The target is the protein p094. The binding site spans strand residues, neighbouring loops and part of a helix, and the binder is a helical minibinder of 84 residues.

Target sequence: MTAKKLTWSEELVGRKLPKDSPYIDQIMAGFVRADGTFCGRMEPIDRWLRPAWKKCRRAGWVKSSGIGFGKNAVIYFLTESGEAEAKAAKDRVAAVREARAQWSRDWQEAWRQKQEAA

Starting binder: SDEEDKKAIKKLTKLMVKSVVKEIEKNGGKVSDKTIKKIEKYMIKKGEELYKVAKNSPRLLKQAANGLYDNIELNLKKAAEAEQ

Here is the predicted structure of the unmutated complex.
């Protein structure tokens, strides 16, 4: 019985996330540069990202430029709502990464305390 | 004018390419002059195309410029790796 069980990412951030949230957030965060500005990006071509990408397009967050770079990669721009979502997605990705880093630090501290007790 | 805009986009694209090549060389990489000129010519064309679709939106122009730079970086770094 696992009807109320949170995913690994949900446990780390302490809240329920949409089912495809990790891939959707990964895609949308990719439109935000390190300096916080927004960037046109080539559409993802990996097959495992296609369902999440389709959801991003249907949500109205991205708009095709019509301009291809290389063989199959059209550049997409964020819409205004897409800019807001991309910023939020980047914050969620960062929160998950920090939660995982804290878990790793906690494990290392517990191991170190075990060694000191010996 | 459109002609002035095309000249500005060409100049900006060339500066982006030069900046990325300098970064690659600083990190110990190398790209042949022939490959640099080939990528530069291609990216000037792409910059003009992106400008045309984004020119009436400052918001989209910024996204286009950022996208162009990142694609220049990707292509030159891949070329540097392939030539090693």
């Amino acid at each position: 019985m696992t009807a109320k069980k949170l995913t690994w990412s949900e446990e780390l951030v302490g809240r329920k996330l949409p089912k495809d949230s990790p891939y959707i957030d990964q895609i949308m965060a990719g439109f935000v540069r390190a300096d916080g500005t927004f960037c046109g990006r080539m559409e993802p071509i990996d097959r495992w990202l296609r369902p999440a990408w389709k959801k991003c397009r249907r949500a109205g967050w991205v708009k095709s430029s019509g301009i291809g770079f290389g063989k199959n990669a059209v550049i997409y721009f964020l819409t205004e709502s897409g800019e807001a979502e991309a910023k939020a997605a980047k914050d969620r990705v960062a929160a998950v990464r920090e939660a995982r880093a804290q878990w790793s630090r906690d494990w290392q501290e517990a191991w170190r305390q075990k060694q000191e007790a010996a | 004018s459109d002609e002035e805009d095309k000249k500005a986009i060409k100049k900006l694209t060339k500066l982006m390419v030069k900046s990325v090549v300098k970064e690659i060389e600083k990190n110990g990489g190398k790209v042949s002059d022939k490959t640099i000129k080939k990528i530069e010519k291609y990216m000037i064309k792409k910059g003009e195309e992106l400008y045309k679709v984004a020119k009436n939106s400052p918001r989209l122009l910024k996204q286009a410029a950022n996208g162009l730079y990142d694609n220049i970086e990707l292509n030159l770094k891949k070329a540097a790796e392939a030539e090693q």

Nothing here is measured: all structures and effects are predictions. Each mutant is compared with the parent, the best design so far.

## E49Y

Binder E49, in helix 2, packs against target I67. What does tyrosine do here?

Result: The mutant scores far below the parent. No reliable binding pose emerges, so contacts cannot explain the loss.

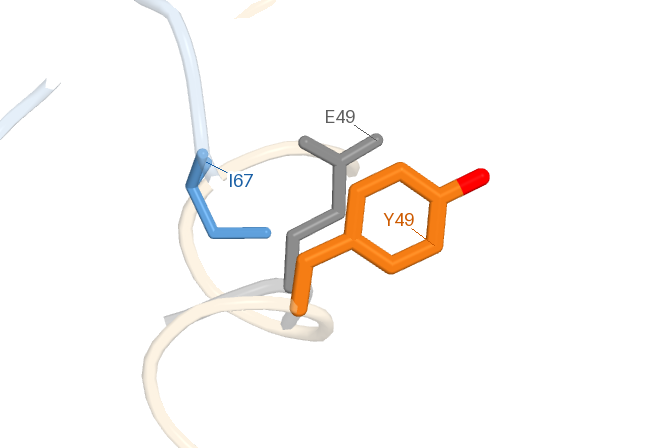
E49Y near target I67, with the old side chain gray, the new one orange and target residues blue. In every panel, a dashed line is a polar contact in that particular model; the text counts only contacts that most of the models share.

## L50Q

Binder L50, also in helix 2, lies against target I67 and F69. How does polar glutamine compare?

Result: The substitution is predicted to be very harmful, leaving the complex uncertain. This greasy patch probably suits leucine better than an amide.

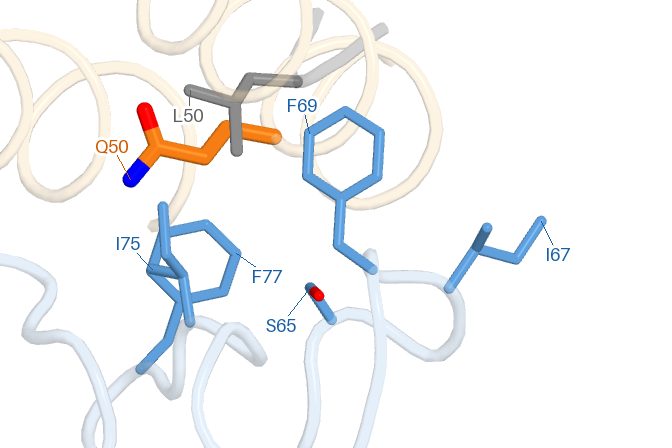
L50Q with target S65, I67, F69, I75 and F77.

## R59K

In helix 3, binder R59 hydrogen-bonds to the target's L78 backbone, packs against T79, E80 and E83, and forms a salt bridge with E83. What happens with lysine?

Result: The modelled interaction gets weaker. Only the salt bridge survives, and binder Q63 loses its hydrogen bond to target E83. Charge alone apparently cannot replace arginine's broad, hydrogen-bonding tip.

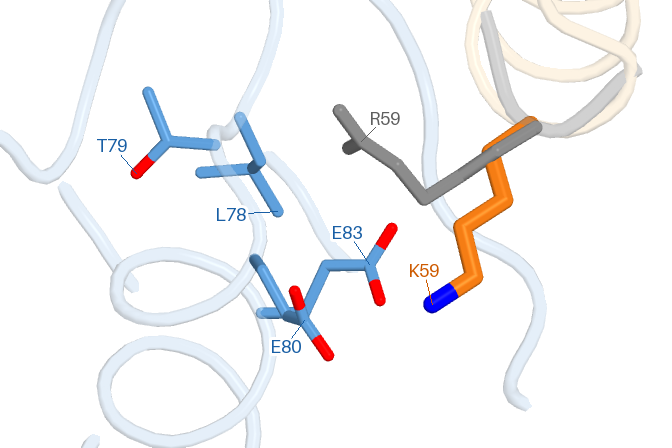
R59K with target L78, T79, E80 and E83.

## L60I

Binder L60, in helix 3, rests on target F77. Does its isomer make a difference?

Result: The mutant scores above the parent, and L60I is carried forward. I60 still meets F77, while binder V53 loses touch with that ring. Isoleucine may fit better, though the contacts do not show why.

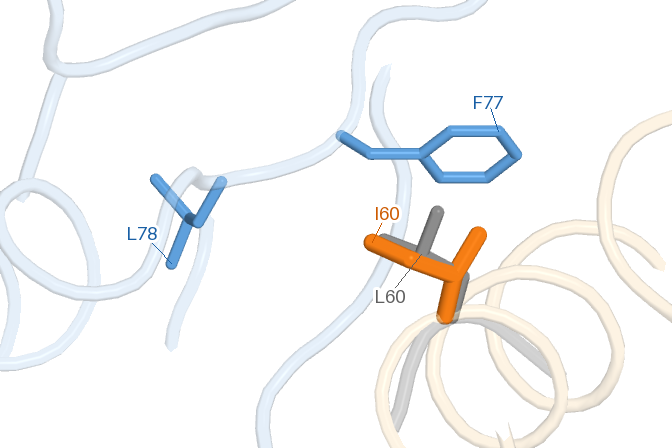
L60I with target F77 and L78.

## R59H

Binder R59 engages the target's L78 backbone, T79, E80 and E83. How does histidine fare?

Result: The modelled interaction gets much weaker. H59 only grazes L78, E80 and E83, probably because it is shorter and mostly uncharged.

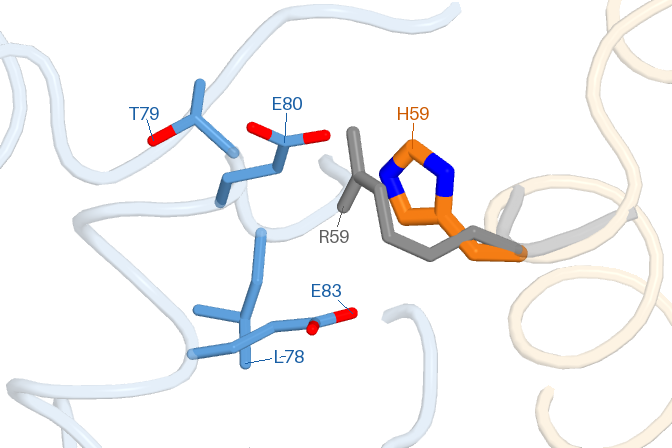
R59H with target L78, T79, E80 and E83.

## K62N

Binder K62, in helix 3, leans on target loop residue T37. What follows from a change to asparagine?

Result: This mutant scores far below the parent. N62 loses T37 and merely brushes target F38, suggesting that lysine's reach matters.

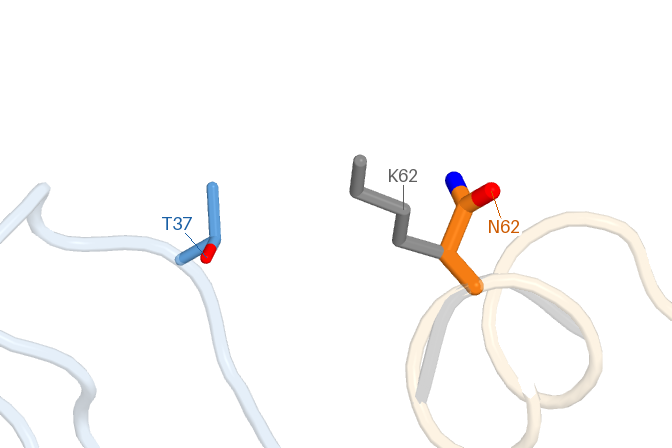
K62N beside target T37.

## E49I

Binder E49 contacts hydrophobic I67 on the target. What if it becomes isoleucine too?

Result: The change is predicted to be very harmful, with no dependable pose. As with tyrosine, losing glutamate's charge or flexibility may be responsible.

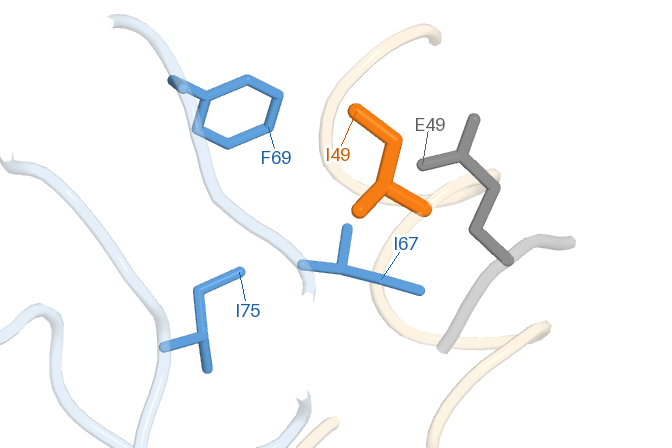
E49I with target I67, F69 and I75.

## N71I

Binder N71, in helix 3, packs against target F69. What does isoleucine do in its place?

Result: The modelled interaction gets stronger, so the parent becomes L60I/N71I. I71 keeps F69 and adds target M42 and I75, a hydrophobic cluster that likely prefers a nonpolar partner.

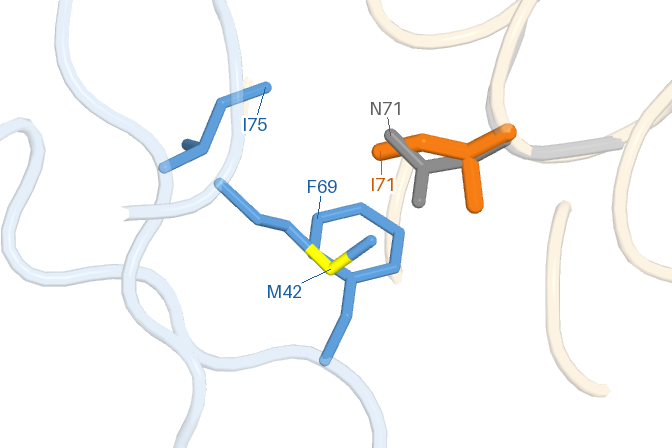
N71I with target M42, F69 and I75.

## L50F

Binder L50 sits on target I67 and F69. How does an aromatic ring compare?

Result: The mutant scores far below the parent. Yet F50 also reaches target I75 and F77, and binder Y42 gains contact with F69. The added contacts do not explain the drop; perhaps the ring is too bulky.

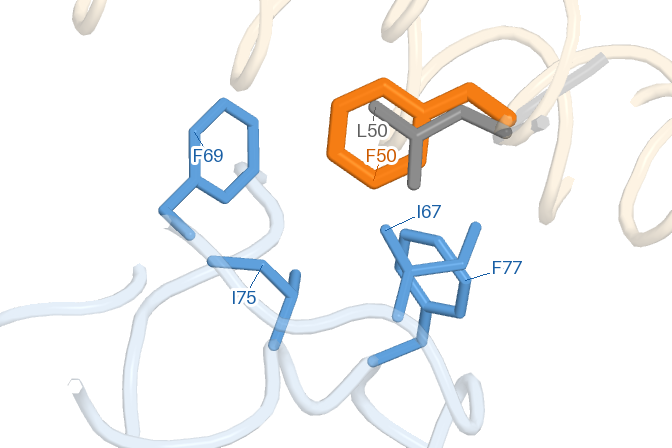
L50F with target I67, F69, I75 and F77.

## I24V

Binder I24, in helix 1, has no lasting contact with the target. Does trimming it to valine matter?

Result: The substitution is predicted to be harmless, with no clear gain, and the parent stays. V24 likewise remains off the interface.

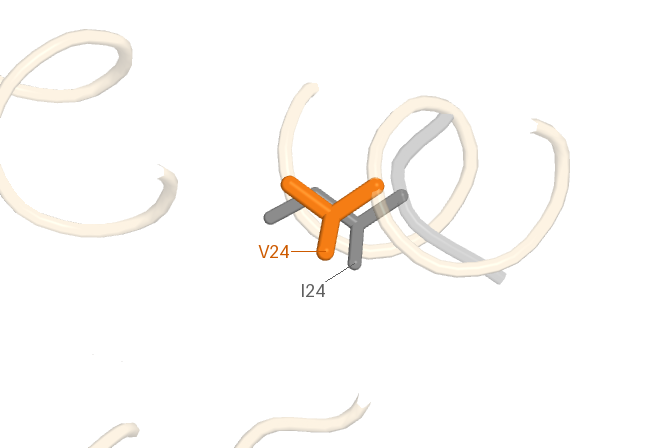
I24V, with no target residue near enough to draw.

## Q63M

Binder Q63, in helix 3, packs against target F38, C39, F77 and L78. It hydrogen-bonds to E83 and the L78 backbone, and its own backbone bonds to that of G40. What does methionine do?

Result: The mutant scores about level with the parent, which is retained. However, the binder docks differently, with M63 against target I45. The tie therefore does not show that glutamine is dispensable in the original pose.

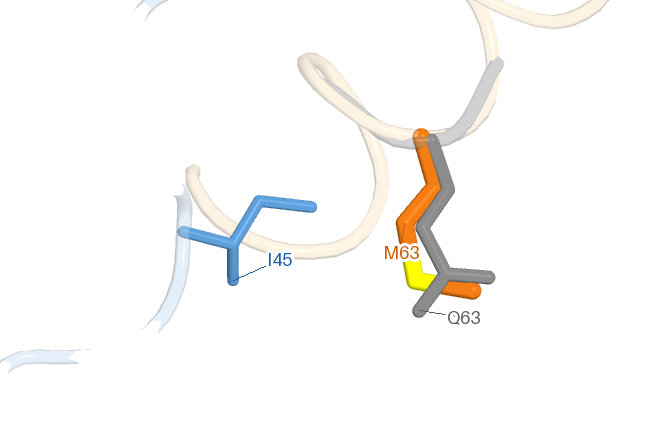
Q63M near target I45, with the old binder overlaid on the new pose.

## Q63L

Binder Q63 links the target's F38–G40 loop with F77, L78 and E83. What about leucine?

Result: The modelled interaction is about as strong as before, and the parent stays. Again the pose changes, placing L63 on target I45. Glutamine's hydrogen bonds may help specify the original arrangement.

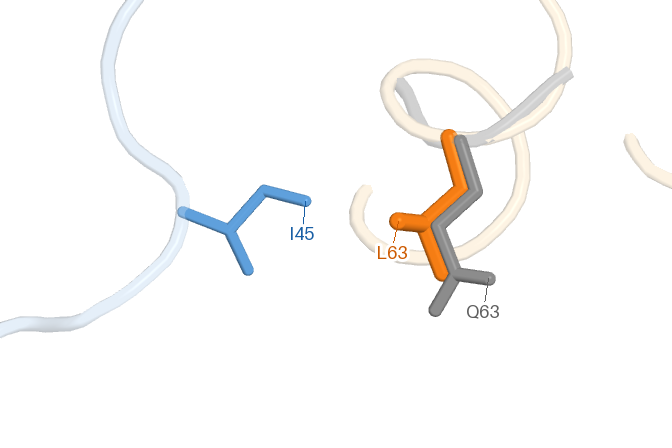
Q63L near target I45, with the old binder overlaid on the new pose.

## K46N

Binder K46, in helix 2, hydrogen-bonds to the target's G68 backbone and packs against F69. How does asparagine perform?

Result: It is predicted to be very harmful. N46 keeps F69 and binder L50 gains target F77, but the G68 bond disappears, likely beyond the shorter side chain's reach.

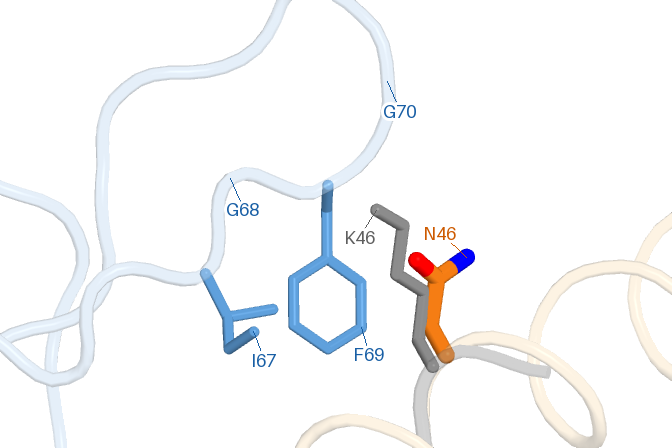
K46N with target I67, G68, F69 and G70.

## N66V

Binder N66, in helix 3, hydrogen-bonds to target R33, T37 and the F38 backbone, and packs against R33 and C39. What happens with valine?

Result: The modelled interaction gets much weaker. V66 retains the packing but none of those hydrogen bonds, and binder K62 loses target T37. This loop appears to need a polar partner.

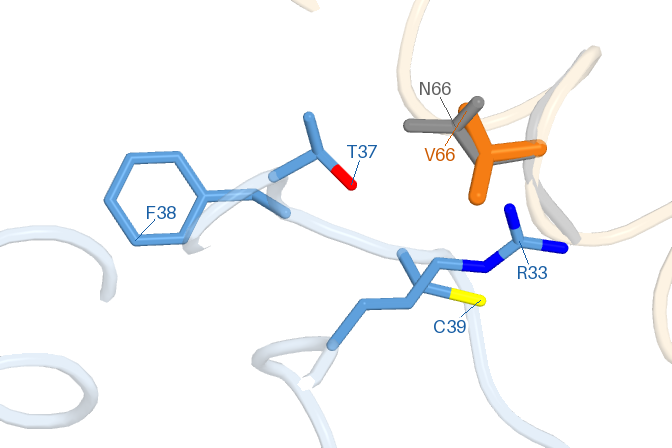
N66V with target R33, T37, F38 and C39.

## L68S

In the current parent, binder L68 of helix 3 only skims target F69. What is the effect of serine?

Result: The mutant scores below the parent. S68 makes no persistent target contact, and binder I71 loses target M42, although binder Y42 gains F69. Leucine may help position its neighbours.

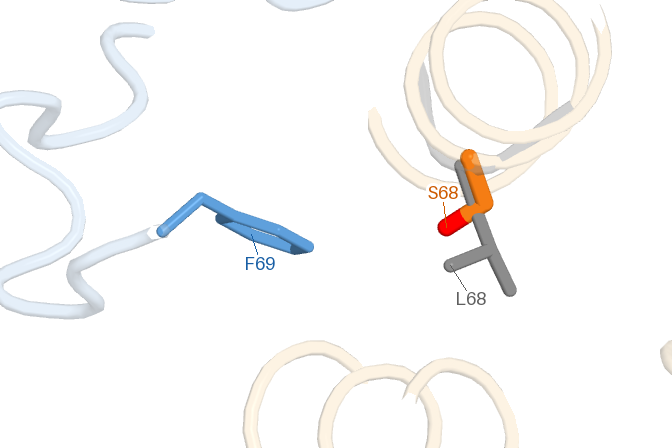
L68S beside target F69.

## L68V

Binder L68 lies at the edge of target F69. How does the smaller, still nonpolar valine compare?

Result: The modelled interaction weakens, and V68 has no stable target contact. Binder Y42 and L50 gain target F69 and I75 respectively, while binder V53 and I71 lose I67 and M42. Hydrophobicity alone seems insufficient.

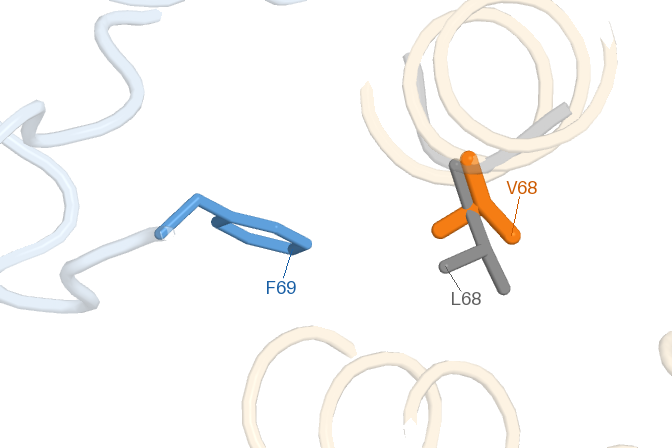
L68V beside target F69.

## L68N

Binder L68 makes only glancing contact with target F69. What about asparagine, similar in shape but polar?

Result: The substitution is predicted to be harmful. N68 still brushes F69, and binder Y42 and L50 gain target F69 and F77 respectively, but binder I71 again loses target M42. That loss accompanies every replacement here, suggesting that leucine's nonpolar bulk supports I71.

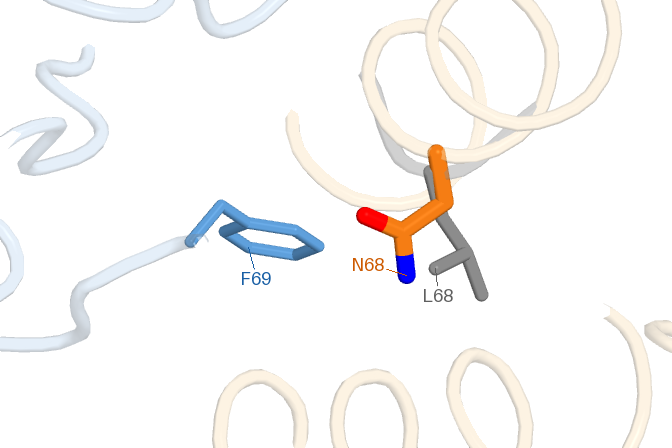
L68N beside target F69.

## What the target wants

The best design is L60I/N71I, which scores far above the starting binder and has a confidently predicted interface.

Final binder: SDEEDKKAIKKLTKLMVKSVVKEIEKNGGKVSDKTIKKIEKYMIKKGEELYKVAKNSPRILKQAANGLYDIIELNLKKAAEAEQ

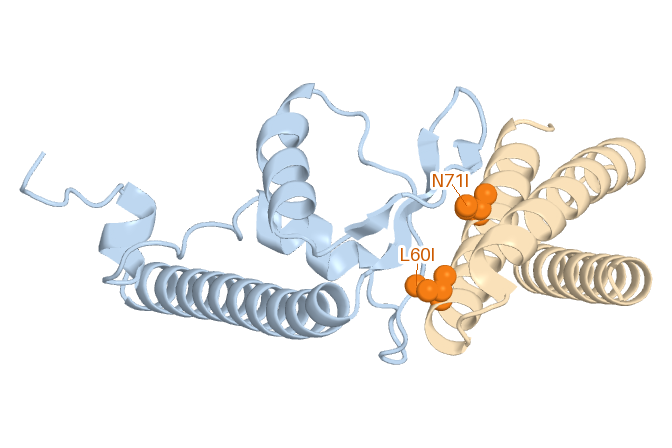
The final complex, with the target pale blue, the binder pale orange and the side chains that differ from the start as orange spheres.

The predictions favor aliphatic side chains against the target's hydrophobic patch: binder L50 on I67 and F69, I60 on F77, and I71 on M42, F69 and I75. Leucine is also preferred at binder position 68, apparently as support.

Around that patch, they favor specific polar partners: binder K46 for the target's G68 backbone, R59 for the L78 backbone and E83, and N66 for R33, T37 and the F38 backbone. Binder E49 and K62 are best kept, and Q63 seems to hold this particular pose. Binder Y42 bonds to the target's G70 backbone and D70 forms salt bridges with R33 and R41, though neither is tested.

The predictions argue against shortening binder K46, R59 or K62, making E49 or N66 hydrophobic, putting glutamine or phenylalanine at 50, and making L68 smaller or polar. Extra contacts alone do not ensure stronger predicted binding.